Designing a minibinder against PhoP

The target is the alkaline phosphatase synthesis transcriptional regulatory protein PhoP, from Chloroflexota.

Target sequence: MNNLGVSSDLCVSIKIMTIKILAVDDDARLRPMLKFHLEQAGYTVVTVGSGEEALTAARHDRPDLVLLDIGLPDRDGLDVARMLQREMNVPIIFLTARGQETDIVVGLELGAEDYITKPFGMRELIARIRVVLRRQERPRAEALTEPLHIGEVMLDAQKREVYVGSTLVAVPPKEFELLRLLMANAGSVLTTDYLLNAVWGESFDGAVQVLYVRINWLRELIEPDPRRPRYILTVRGVGYKFASLEGEP

Starting binder sequence: SYEEAYLEDQRPFKEYLLEIFKAMQRIYKKSGNEKKYNNAKELYNKLEKATPREVQDVPRLFLERFIYQ

Here is the predicted structure of the unmutated complex.
């Protein structure tokens, strides 16, 4: 056996295939626990105690996912998240205090990403990390489909682009997936439960109202008049439908 | 009609957003983020007075101020 075989094979396998996690929390007791348990789960982990350290570490280490305490001592944790997402488009899981209004704000501002309430179990945290990371791999399966074109709206899953007429529209990930599902099933009603499970995952246990928010944000992005939607139609008591316009004179 | 269903859905949407903006005001006041506090307060006040159809004016402002900065 070579002197690198046992420990090097394990370390090389971890480094070659490892997902890098940046954990940001000012609790000096929590950071070593996070590092230990996440490394045991096969991740490479960097921990920092402040928002400024988080920005510096993210730029240097280029993490694949960030665990971010909202209650940072030096900066607004949500602003740190926005800066990170803008600079490197990295998924963020927020660490929030139990039973606080921060869960509502995190759910709205970040909507697409998960949060986890303190105190949490390490199994729960690791499971949430895996869901978030797996979600980023979903678009590949849909990239093999033909572009969808209904009325003035065109969605190209392969390029992850949306056009309204000749204008390229910037559509966030959750809205993009929601639009894709609706257009792929144009003319059919998609239930609230179906959309929640398909876009937020089978383990979604949050308020159904997050869907209301995303639907109305999507209307703002693609409707000629969001106040009088013609594409994304509400079906009373059931869910939503994308209008099937191709049969019209 | 789809228009009637749309307007009926705007009521629970409005109620949910009002709770969100109120919570955002408390959080940003506590953290001292005056810009976000004032933005959340303005959106709350605008939404509180909104008719069902006017509720849809708020998504554009929210996207501009909190998402697409």
């Amino acid at each position: 056996m070579n002197n690198l075989g046992v420990s090097s094979d394990l370390c090389v396998s971890i480094k070659i295939m490892t997902i890098k996690i940046l954990a940001v929390d000012d609790d000096a007791r929590l950071r070593p626990m996070l590092k230990f348990h996440l490394e045991q789960a096969g991740y490479t982990v960097v921990t920092v105690g402040s928002g400024e350290e988080a920005l510096t570490a993210a730029r240097h280490d280029r993490p694949d996912l960030v665990l971010l305490d909202i209650g940072l001592p030096d900066r607004d944790g949500l602003d740190v998240a926005r800066m990170l997402q803008r600079e490197m488009n990295v998924p963020i899981i927020f660490l929030t205090a139990r039973g606080q209004e921060t869960d509502i704000v995190v759910g709205l501002e970040l909507g697409a990403e998960d949060y986890i309430t303190k105190p949490f179990g390490m199994r729960e945290l690791i499971a949430r990390i895996r869901v978030v990371l797996r979600r980023q791999e979903r678009p590949r399966a849909e990239a093999l489909t033909e572009p969808l074109h209904i009325g003035e709206v065109m969605l190209d899953a392969q390029k992850r682009e949306v056009y309204v007429g000749s204008t390229l529209v910037a559509v966030p990930p959750k809205e993009f997936e929601l639009l894709r599902l609706l257009m792929a099933n144009a003319g059919s009603v998609l239930t609230t439960d179906y959309l929640l499970n398909a876009v937020w995952g089978e383990s979604f246990d949050g308020a159904v109202q997050v869907l209301y928010v995303r639907i109305n944000w999507l209307r703002e992005l693609i409707e000629p008049d969001p106040r009088r939607p013609r594409y994304i139609l509400t079906v009373r008591g059931v869910g939503y439908k994308f209008a099937s316009l191709e049969g019209e004179p | 009609s789809y228009e009637e269903a749309y307007l009926e859905d705007q009521r629970p949407f409005k109620e949910y957003l009002l709770e969100i903006f109120k919570a955002m005001q408390r959080i940003y006041k506590k953290s001292g983020n005056e810009k976000k506090y004032n933005n959340a307060k303005e959106l709350y006040n605008k939404l509180e007075k909104a008719t069902p159809r006017e509720v849809q004016d708020v998504p554009r402002l929210f996207l501009e101020r909190f998402i697409y900065q």

All structures and binding outcomes here are computed predictions, not measurements.

1. For the A5H and R60Y variant, predicted binding deteriorates sharply. In the starting binder, A5 in helix 1 sits against target T234 and R236, and R60 in helix 3 rests on target E220. The variant cannot be placed reliably on the target, so there are no new contacts to compare. Histidine may be too bulky for the alanine's space, but either change could be responsible. The starting design remains the current lead.

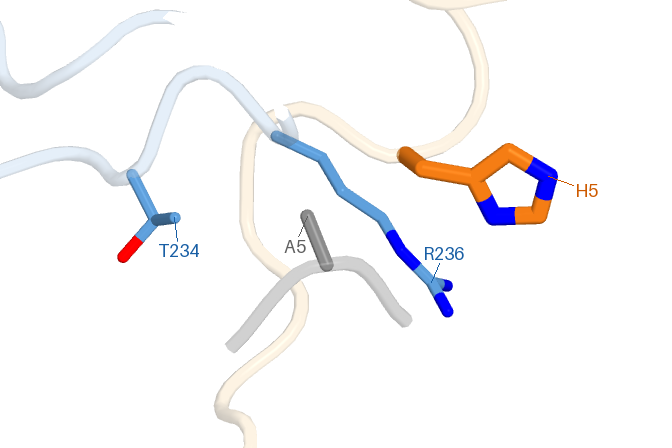
A5H beside target T234 and R236, with the old side chain gray, the new one orange and target residues blue. Each close-up shows one of several predicted models, with close polar atoms joined by dashes; the description keeps to bonds found in a majority of the models.

2. Due to E8L and Y28M, the modelled interaction is undermined. Leucine at binder position 8 still touches target R236 but cannot keep the salt bridge. Y28 lies against target L78 and hydrogen-bonds to target E109, whereas methionine only rests on target D76. Binder E4 also loses its bridge to target R236. Losing these polar links plausibly explains the drop, and neither change is kept.

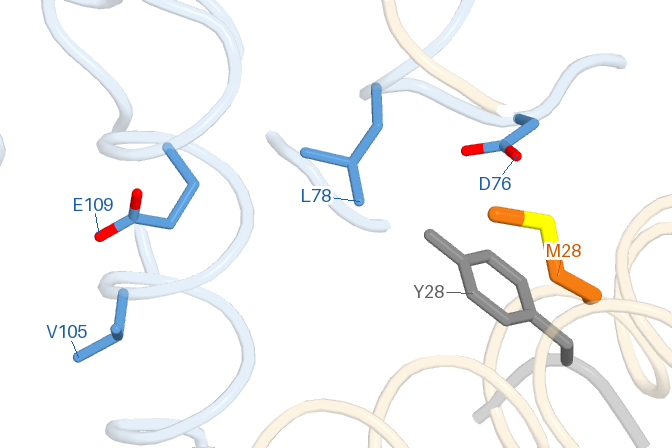
Y28M with target D76, L78, V105 and E109.

3. The D9E and E19K variant's affinity is estimated to be higher than the current lead's. Binder D9 touches target T234 and hydrogen-bonds to target Y240. Glutamate, one carbon longer, hydrogen-bonds to both, lies against target Y212 and forms a salt bridge with target R219. Position 19 makes no lasting contact either way, so the extra reach is the likelier cause, though it is not tested alone. Both changes enter the current lead.

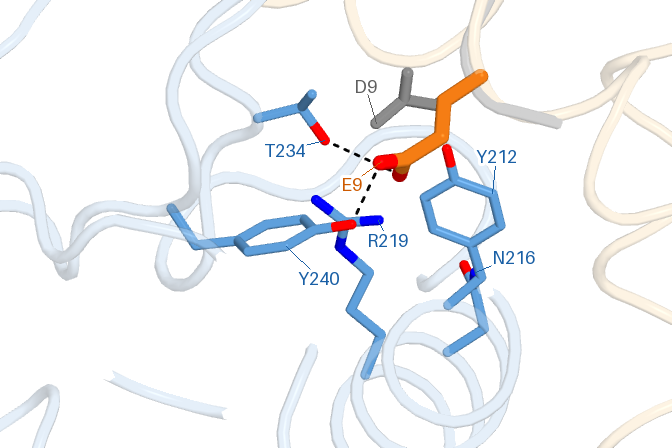
D9E among target Y212, N216, R219, T234 and Y240.

4. For the F62V variant, the computed strength of binding persists. Phenylalanine and valine both touch target W217 from helix 3, which suggests that a smaller hydrophobic side chain is enough here. The current lead keeps F62.

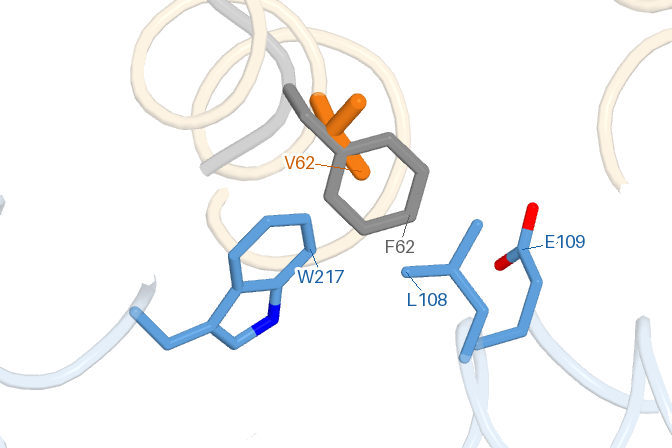
F62V with target L108, E109 and W217.

5. For the P59F variant, binding is predicted to improve. Proline in helix 3 meets only target W217, while phenylalanine spans target V213, N216 and W217. The ring probably covers this patch better, and removing proline may also favor the helix. Binder Q56 and Y68 gain hydrogen bonds to target E220 and W217, respectively. In exchange, binder E9, Q10 and F62 lose their respective links to target R219, N216 and W217. This design becomes the current lead.

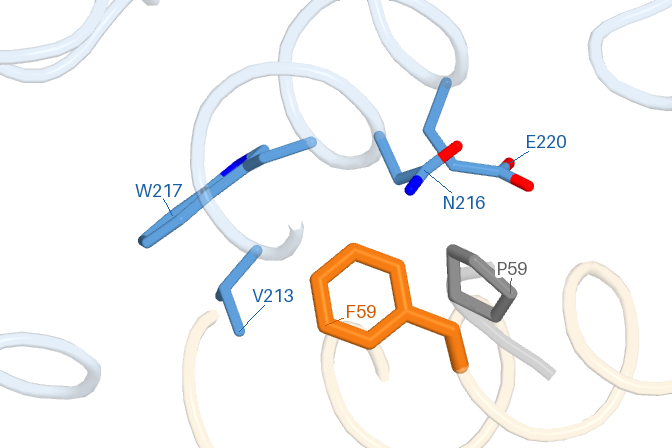
P59F with target V213, N216, W217 and E220.

6. With T51K, the modelled interaction is undisturbed. Position 51 lies in a binder loop, where neither threonine nor lysine steadily touches the target, so the added charge has no evident partner. The change is not kept.

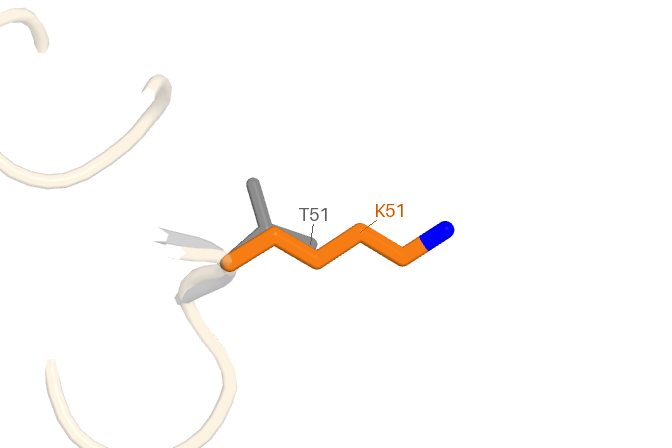
T51K, with no target residue near enough to draw.

7. The E15K and T51K variant's affinity is estimated to be close to the current lead's. Binder position 15 is in helix 1 but, like position 51, stays out of the interface before and after. That probably explains why even a charge reversal matters so little. Both changes are set aside.

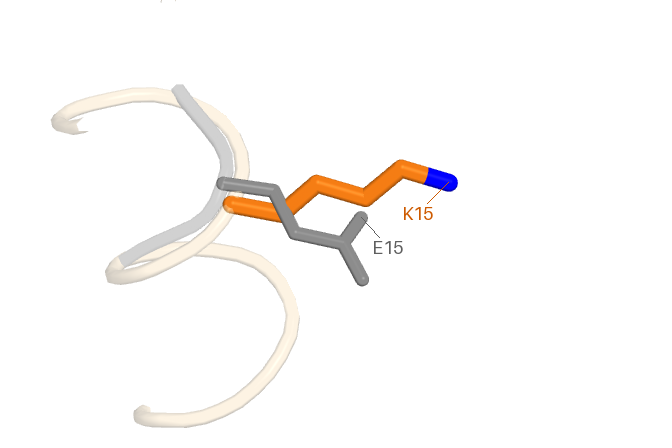
E15K, with no target residue within drawing range.

8. For the K30R variant, predicted binding strength holds steady. Lysine near the end of helix 1 only grazes target G71, while arginine forms a salt bridge with target D103. A bridge at the rim may barely repay the cost of shedding water from its charges. The current lead keeps K30.

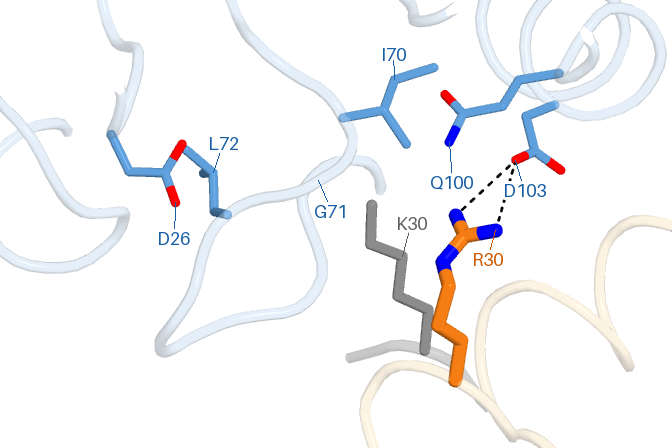
K30R with nearby target residues, including G71 and D103.

9. For the A23N and Q56K variant, binding is expected to deteriorate. At binder position 23, asparagine trades alanine's contact with target E101 for one with target T102 and a hydrogen bond to target D103. Binder Q56 fits against target N216, P226 and R227, hydrogen-bonding to the N216 backbone and to target E220. Lysine forms a salt bridge with E220 but loses the backbone bond and puts positive charge beside R227. Binder R53 also lets go of target R227 and R228. Repulsion from this basic loop is a reasonable explanation, although A23N may contribute. Neither change is kept.

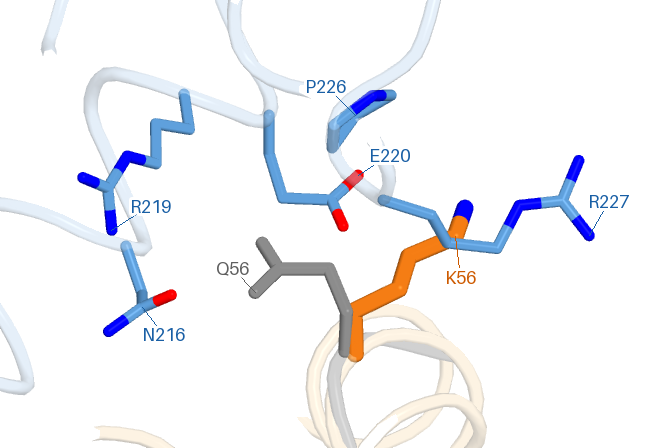
Q56K among target N216, R219, E220, P226 and R227.

10. With R53K and Q69M, the predicted interaction is essentially unaffected. Binder R53 lies along target R227 and R228 and hydrogen-bonds to the R227 backbone, whereas lysine only brushes R227. Relief of the repulsion between R53 and R228 may offset the lost contacts. The binder's last residue, 69, has no steady partner in either form. The current lead stands.

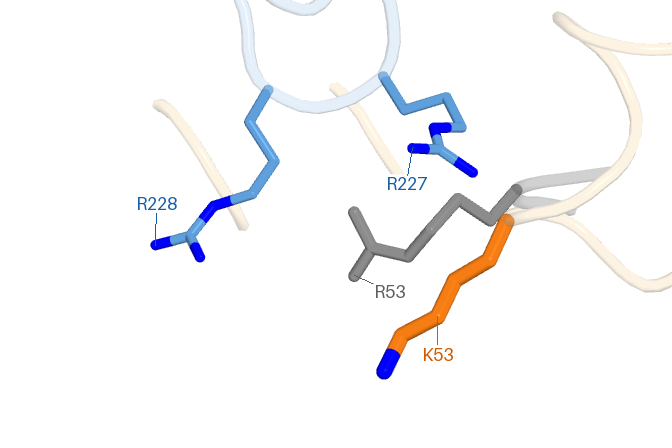
R53K beside target R227 and R228.

11. The K46L variant's estimated affinity is about level with the current lead's. Neither lysine nor leucine engages the target from this helix 2 position, so the added hydrophobic surface apparently has nothing on the target to cover. K46 stays.

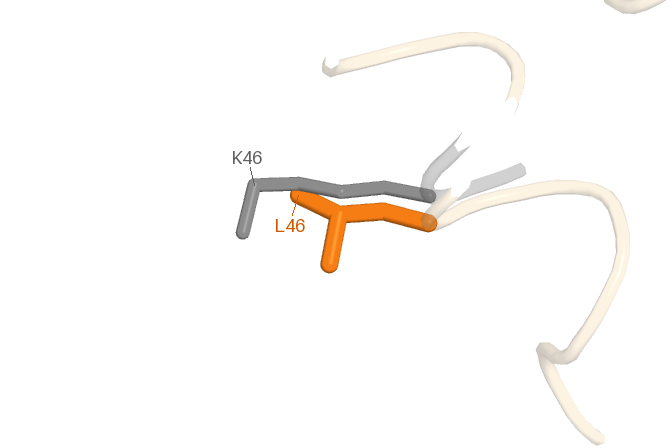
K46L, with no target residue close enough to show.

12. For the P12D and T51G variant, computed binding strength persists. Aspartate rests on target Y212 as proline does, and loop position 51 remains unengaged. Binder E9 and Q10 regain their links to target R219 and N216, while binder Q56 loses its hydrogen bonds and its contact with target R227. These shifts may cancel out, and neither change carries forward.

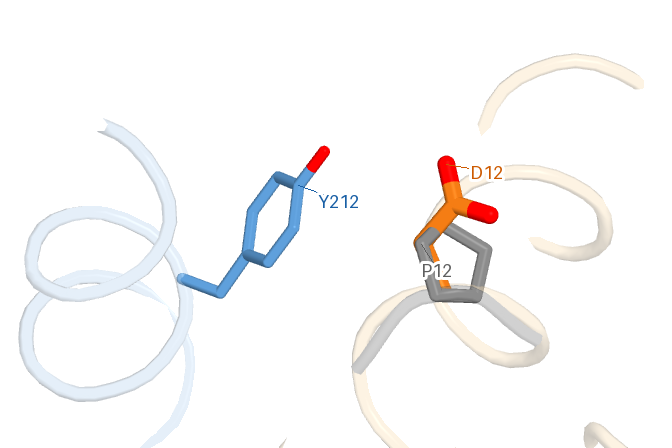
P12D beside target Y212.

13. For E15K alone, predicted binding is about unchanged. As in design 7, neither side chain at binder position 15 holds a target contact, so its charge seems unimportant. The current lead keeps E15.

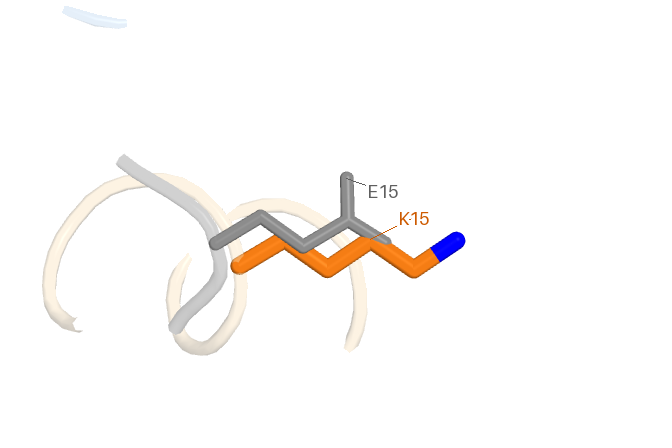
E15K, with no target residue near enough to appear.

14. With A5G, the modelled interaction is undisturbed. Glycine only skims target T234 and R236, where alanine sits snugly, but binder Y2 and E8 settle against target V235 and R236, perhaps compensating. Tolerance of a smaller residue fits the crowding proposed for design 1 without proving it. A5 stays.

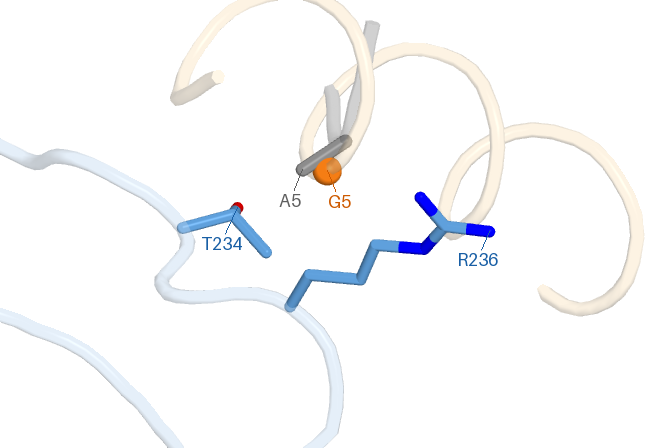
A5G beside target T234 and R236.

15. The I27F and R60H variant's affinity is estimated to be near the current lead's. Binder I27 touches target I70 and V105, and phenylalanine adds target L78 and T102. Histidine replaces R60's salt bridge to target E220 with a hydrogen bond. Elsewhere, binder K36 gains a bridge to target E109, and binder D57 loses one to target R227. Gains and losses may balance, and the current lead stands.

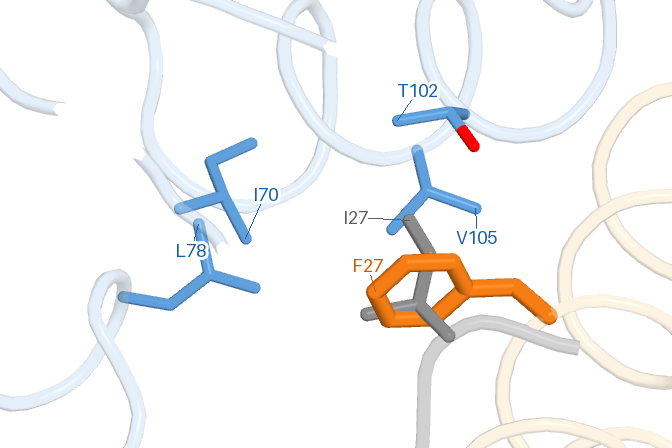
I27F among target I70, L78, T102 and V105.

16. For the K19L and I20S variant, predicted binding strength holds. Binder K19 has no steady contact, and leucine there just reaches target I104. Binder I20 nestles against target I104, V105 and L108, and serine gives up most of that contact. Binder L17 and F21 now meet target L108, which may cover the loss. Neither change is adopted.

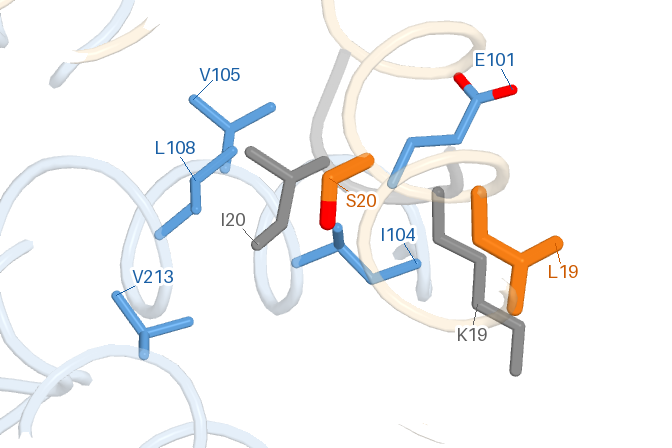
I20S and K19L with target E101, I104, V105, L108 and V213.

The best design overall is design 5, which carries D9E, E19K and P59F. It is predicted to bind far better than the start, with a confidently modelled interface.

Final binder sequence: SYEEAYLEEQRPFKEYLLKIFKAMQRIYKKSGNEKKYNNAKELYNKLEKATPREVQDVFRLFLERFIYQ

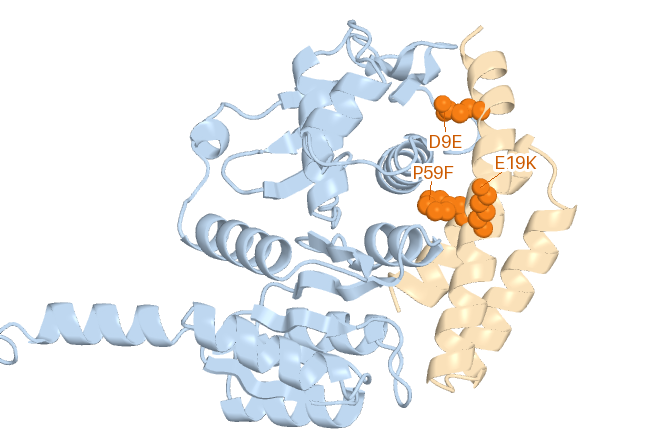
The whole final complex, with the target pale blue, the binder pale orange and the side chains changed by D9E, E19K and P59F as orange spheres.

The predictions favor two features most clearly. One is a large aromatic side chain at binder position 59, covering target V213, N216 and W217. The other, inferred from a paired change, is glutamate at position 9, long enough to hydrogen-bond to target T234 and Y240.

Around these, the modelled interface uses binder F13 and Y16 against the target helix bearing Y212 and V213, and hydrophobic binder residues 20, 24 and 27 around target V105. Acidic binder E4 and E8 pair with target R236, binder Y28 hydrogen-bonds to target E109, and neutral, polar Q56 on the binder links target N216 and E220.

The combinations to avoid are bulk at binder position 5 with tyrosine at 60, nonpolar replacements at 8 and 28, and lysine at 56 with asparagine at 23. Smaller side chains at 5, 20 and 62 are tolerated, while the extra salt bridge from 30 and the changes outside the interface at 15, 46, 51 and 69 bring no predicted gain.